# Editing a minibinder against a *Bacillus subtilis* deacetylase

The target was N-acetyl-alpha-D-glucosaminyl L-malate deacetylase 1 from *Bacillus subtilis*.

Target sequence: MYNADVLAFGAHSDDVEIGMGGTIAKFVKQEKKVMICDLTEAELSSNGTVSLRKEEAAEAARILGADKRIQLTLPDRGLIMSDQAIRSIVTVIRICRPKAVFMPYKKDRHPDHGNAAALVEEAIFSAGIHKYKDEKSLPAHKVSKVYYYMINGFHQPDFVIDISDTIEAKKQSLNAYKSQFIPSKDSVSTPLTNGYIEIVEAREKLYGKEAGVEYAEGFFSKRMLMLDHDVLGGEQ

Starting binder: GNSPAARAYRRRLRVLDRQIRALAKYLRDAGDDESEEVARKIKELLAKLKEWSRVNAKLRKVE

All structures and outcomes here came from computed predictions of the interface, and no affinity was measured.

## L49F

Binder Leu49, in helix 2, lay against the target's Lys205, Leu206 and Lys209. With phenylalanine in its place, predicted affinity fell. The ring kept the first two contacts and reached target Ala202, but both it and binder Ile20 lost Lys209. The larger side chain probably fitted poorly against this target helix, and the starting design remained the parent.

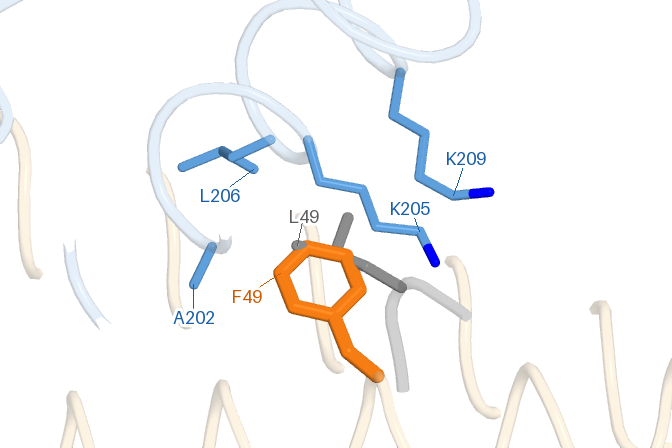
L49F, with the old side chain in gray, the new one in orange, and target Ala202, Lys205, Leu206 and Lys209 in blue. Each close-up shows one of several predicted models, with close polar atoms joined by dashes; some don't hold up in repeat predictions, and the text doesn't count them.

## L49E

The same leucine, beside target Lys205, Leu206 and Lys209, was changed to glutamate. This mutant was a far poorer predicted binder and was dropped. Glu49 touched target Ala202 and Lys205 and hydrogen-bonded to the Leu206 backbone, but formed no salt bridge. Lysines have long hydrocarbon stems, and these apparently suited a nonpolar neighbor better than a charged one.

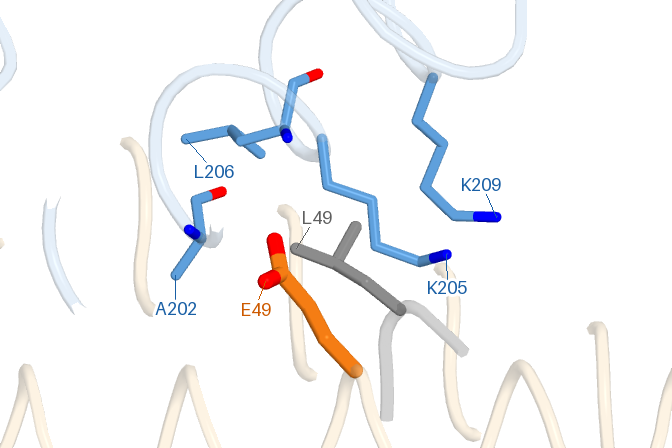
L49E beside target Ala202, Lys205, Leu206 and Lys209.

## K43S

Serine replaced binder Lys43, a helix 2 residue that only grazed target Glu198. Predicted affinity was essentially unchanged, so the parent was kept. Ser43 was just as marginal a contact, suggesting that the lysine's charge had contributed little.

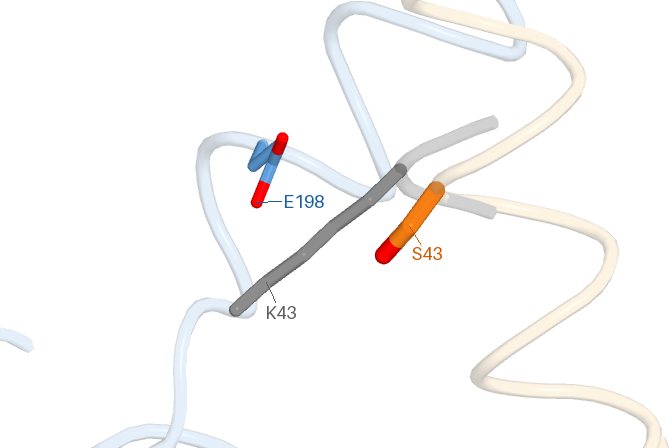
K43S near target Glu198.

## R28V

Binder Arg28, in helix 1, rested on target Phe154 and was exchanged for valine. Predicted affinity was lower, and arginine stayed. Val28 hardly reached the ring, and new contacts from binder Asp32 to target Asp108 did not compensate. Valine was probably too short to replace the arginine's long stem.

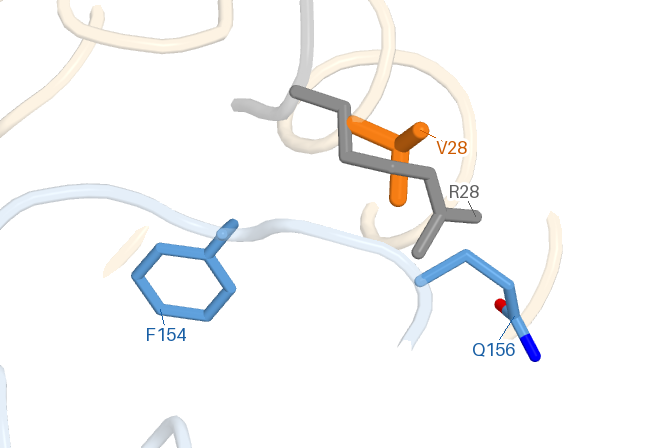
R28V with target Phe154 and Gln156.

## D32G/E34Y/K43L

This mutant put glycine and tyrosine in the binder's loop and leucine in helix 2. In the parent, Asp32 hydrogen-bonded to the backbone of target Arg109, Glu34 formed a salt bridge with that arginine and touched target Pro191, and Lys43 skimmed target Glu198. Predicted affinity rose, and the mutant became the parent.

Gly32 made little contact, but Tyr34 settled against target Asn152, Phe154, Tyr196 and Ile199 and hydrogen-bonded to the Gly153 backbone. Leu43 leaned on target Glu198. Burying an aromatic ring plausibly outweighed the lost polar links, although no edit was tested alone.

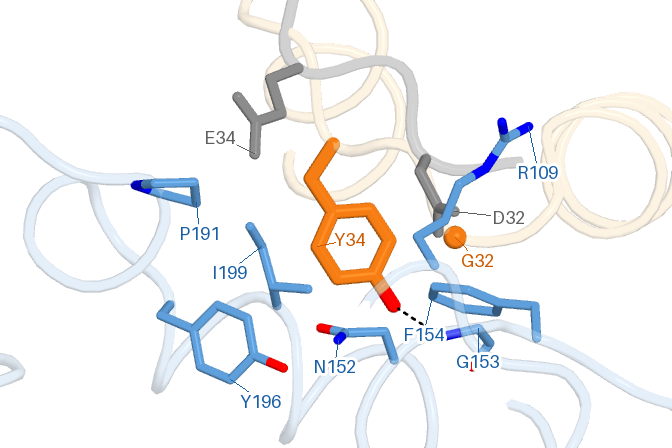
E34Y and D32G among target Arg109, Asn152, Gly153, Phe154, Tyr196 and Ile199.

## G32Q/L49N/S53R

Glutamine replaced binder Gly32, which brushed target Arg109, Asn152 and Gly153. Asparagine replaced Leu49, beside target Lys205, Leu206 and Lys209, and arginine replaced Ser53, which hydrogen-bonded to target Lys205. Predicted affinity fell sharply, leaving the parent in place.

The mutant could not be placed reliably on the target, so there were no contacts to interpret. Losing Leu49 was a plausible cause, given the earlier edits there, but the three effects could not be separated.

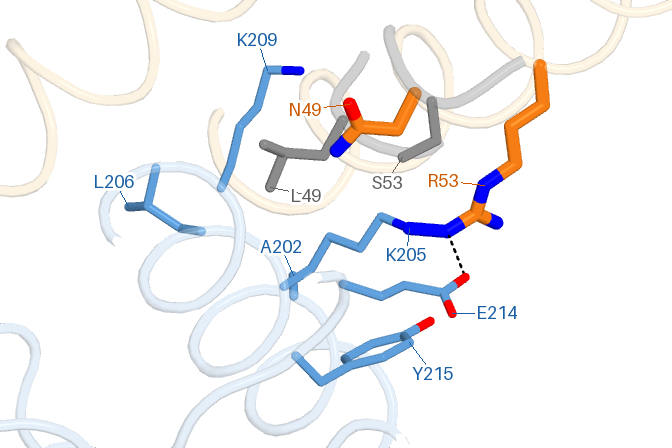
L49N and S53R with target Lys205, Leu206, Lys209 and Glu214.

## A39V

Binder Ala39, in helix 2, scarcely reached target Ile199. Changing it to valine gave a better predicted binder, which became the parent. Val39 sat against Ile199, while binder Arg28 lost its contact with target Phe154. The added methyl groups probably filled a small hydrophobic gap.

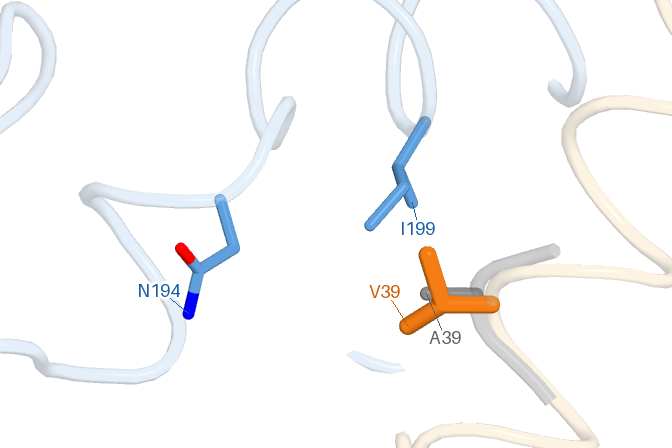
A39V beside target Asn194 and Ile199.

## L27A

In helix 1, binder Leu27 contacted target Phe154 and was trimmed to alanine. Predicted affinity rose, and the edit was carried forward. Ala27 still touched Phe154 and binder Arg28 regained it, though Tyr34 lost target Asn152. The leucine may have crowded the ring, with the smaller residue letting the helix settle more comfortably.

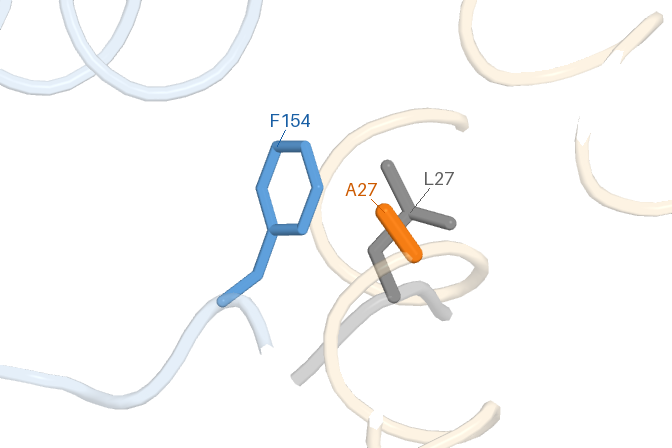
L27A next to target Phe154.

## A24Y/I42Y/K50R

Tyrosines replaced binder Ala24, which touched target Leu206, and Ile42, which touched target Phe154 and Ile199. Arginine replaced Lys50, which paired with target Glu201 and lay along Lys205. Predicted affinity held about level, and the parent was retained.

Tyr24 added a contact with target Phe154, while Tyr42 and Arg50 kept the existing partners. However, Arg50 approached the like charge of target Lys171, and binder Arg28 and Val39 lost their nonpolar contacts. Gains and losses may have cancelled.

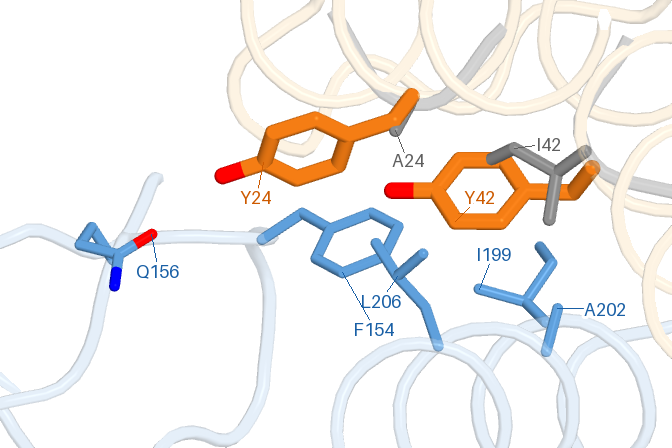
I42Y and A24Y with target Phe154, Ile199 and Leu206.

## V39L

Binder Val39, against target Ile199, was lengthened to leucine. Predicted affinity was slightly lower, so valine stayed. Leu39 reached target Asn194 and Gly195 as well as Ile199, but binder Leu46 lost target Glu198. The space seemed best suited to valine, with alanine too small and leucine a little large.

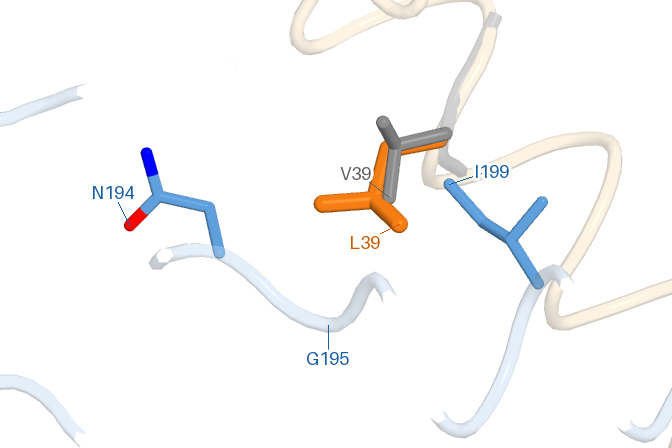
V39L beside target Asn194, Gly195 and Ile199.

## R21E

Binder Arg21, in helix 1, had no persistent target contact and was switched to glutamate. Predicted affinity hardly moved, and the edit was not kept. Glu21 found no steady partner either, which probably explained why reversing the charge mattered so little.

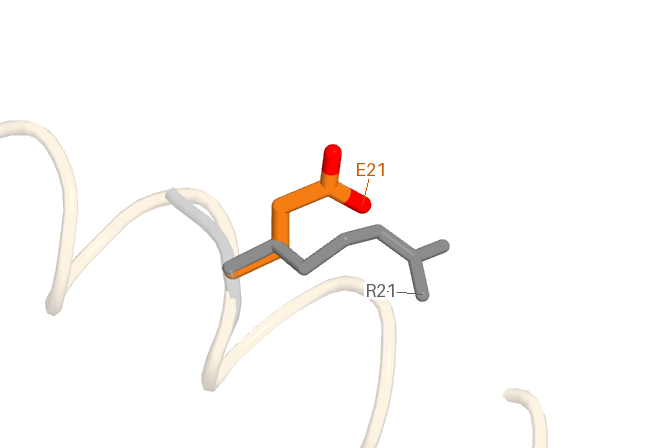
R21E, with no target residue close enough to be drawn.

## V39I/I42Y/S53W

Three residues in binder helix 2 were enlarged. Val39 had touched target Ile199, Ile42 had touched target Phe154 and Ile199, and Ser53 had hydrogen-bonded to target Lys205 and Glu214. The mutant was a comparable predicted binder and did not replace the parent.

Ile39 shifted to target Asn194, Tyr42 kept the same partners, and Trp53 lay against target Val213 and Glu214 without the serine's hydrogen bonds. The binder's loop gained contacts, but Lys50 lost its salt bridge to target Glu201, suggesting an even trade.

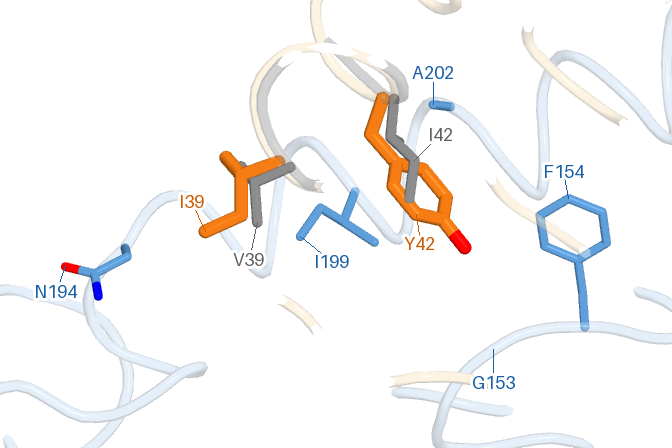
I42Y and V39I with target Phe154, Asn194 and Ile199.

## L46V

Binder Leu46, in helix 2, spanned target Glu198, Glu201 and Ala202. With valine there, predicted affinity was far lower, and leucine was retained. Val46 no longer reached Glu201, binder Lys50 switched its salt bridge from Glu201 to Glu198, and binder Ile20 and Leu49 both lost target Lys209. The shorter, beta-branched side chain, which is also less favorable in helices, may have changed how the whole binder sat.

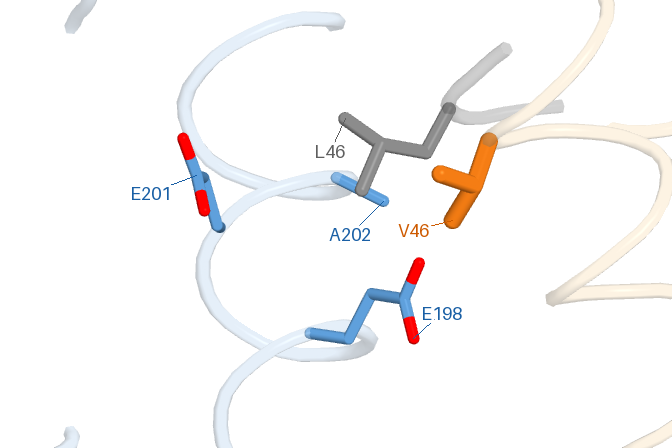
L46V against target Glu198, Glu201 and Ala202.

## G32Q/L43K/K50T

Binder Gly32, at the fringe of target Arg109, Asn152 and Gly153, became glutamine. Leu43, against target Glu198, reverted to lysine, and Lys50, paired with target Glu201, became threonine. Predicted affinity was about the same, and the parent stood.

Gln32 contacted target Asp108, Arg109, Asn152 and Gly153, with hydrogen bonds to Arg109. Lys43 formed a salt bridge with target Glu198, whereas Thr50 gave up the one with Glu201. The new polar contacts may simply have offset the losses.

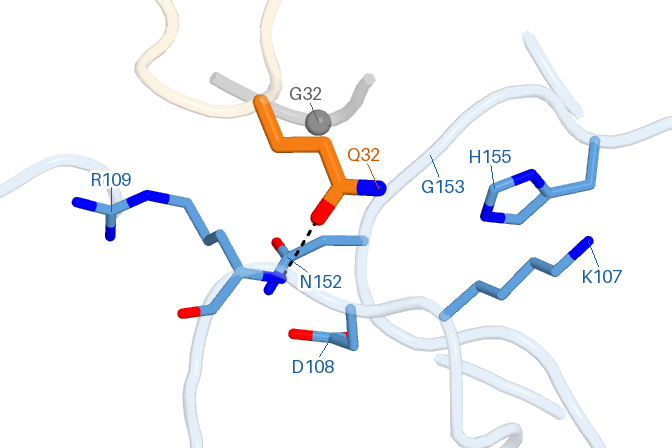
G32Q among target Asp108, Arg109, Asn152 and Gly153.

## A27V/Y34L/E63Q

Valine replaced binder Ala27, beside target Phe154. Leucine replaced Tyr34, which engaged target Gly153, Phe154, Tyr196 and Ile199, and glutamine replaced the terminal Glu63, which had no lasting contact. The result was a slightly poorer predicted binder, which was set aside.

Val27 still met Phe154 and Gln63 stayed free, but Leu34 kept only target Tyr196, and binder Arg28 lost Phe154. Either the missing tyrosine or renewed crowding at position 27 could have been responsible.

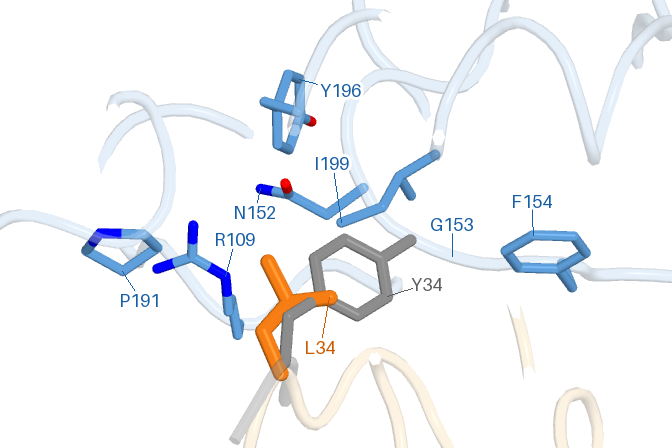
Y34L with target Gly153, Phe154, Tyr196 and Ile199.

## S53N

Binder Ser53, hydrogen-bonded to target Lys205 and Glu214, was changed to asparagine. Predicted affinity showed no real change, so serine stayed. Asn53 only brushed those residues, while binder Arg28 gained a hydrogen bond to the target's Phe154 backbone and Asp33 a salt bridge with target Arg109. The serine's bonds were probably either modest in value or compensated.

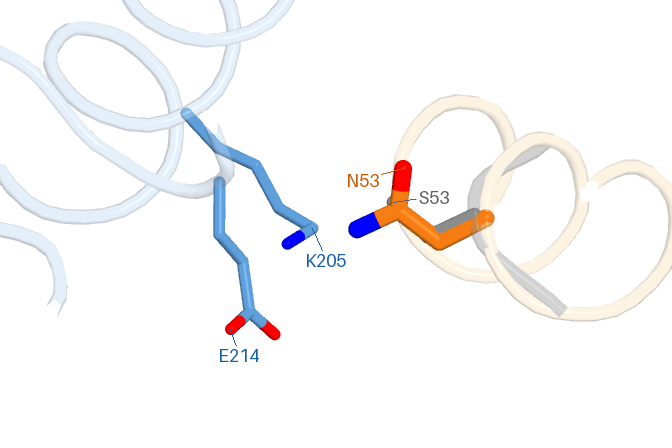
S53N near target Lys205 and Glu214.

## The design carrying L27A/D32G/E34Y/A39V/K43L

The best design overall combined these five edits. Its predicted affinity was far higher than that of the start, and its interface was modelled with confidence.

Final binder: GNSPAARAYRRRLRVLDRQIRALAKYARDAGGDYSEEVVRKILELLAKLKEWSRVNAKLRKVE

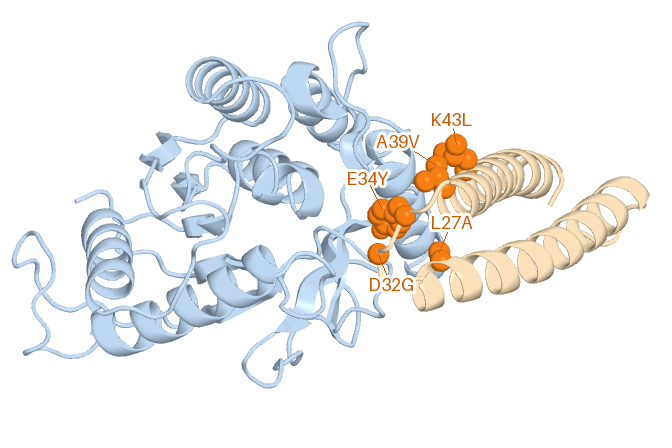
The final complex, with the target in pale blue, the binder in pale orange and the side chains that differ from the start as orange spheres.

## What the predictions favored

Along the target helix from Glu198 to Lys209, the predictions favored leucine at binder positions 46 and 49. Around them, binder Ile20, Ala24 and Trp52 supplied nonpolar contacts, while Asp17 and Lys50 formed salt bridges with target Lys209 and Glu201, respectively.

Around target Phe154 and Ile199, side-chain size mattered. The preferred binder had a small alanine at 27, a long arginine at 28 and valine at 39, alongside Ile42. Tyr34 touched both target residues, although its benefit was seen only in combination with other edits. Binder positions 21, 43 and 53 each tolerated a single edit with little predicted effect.

The predictions argued most strongly against shortening Leu46 to valine or placing glutamate at 49. They also disfavored phenylalanine at 49, valine at 28, leucine at 27 and, more mildly, leucine at 39.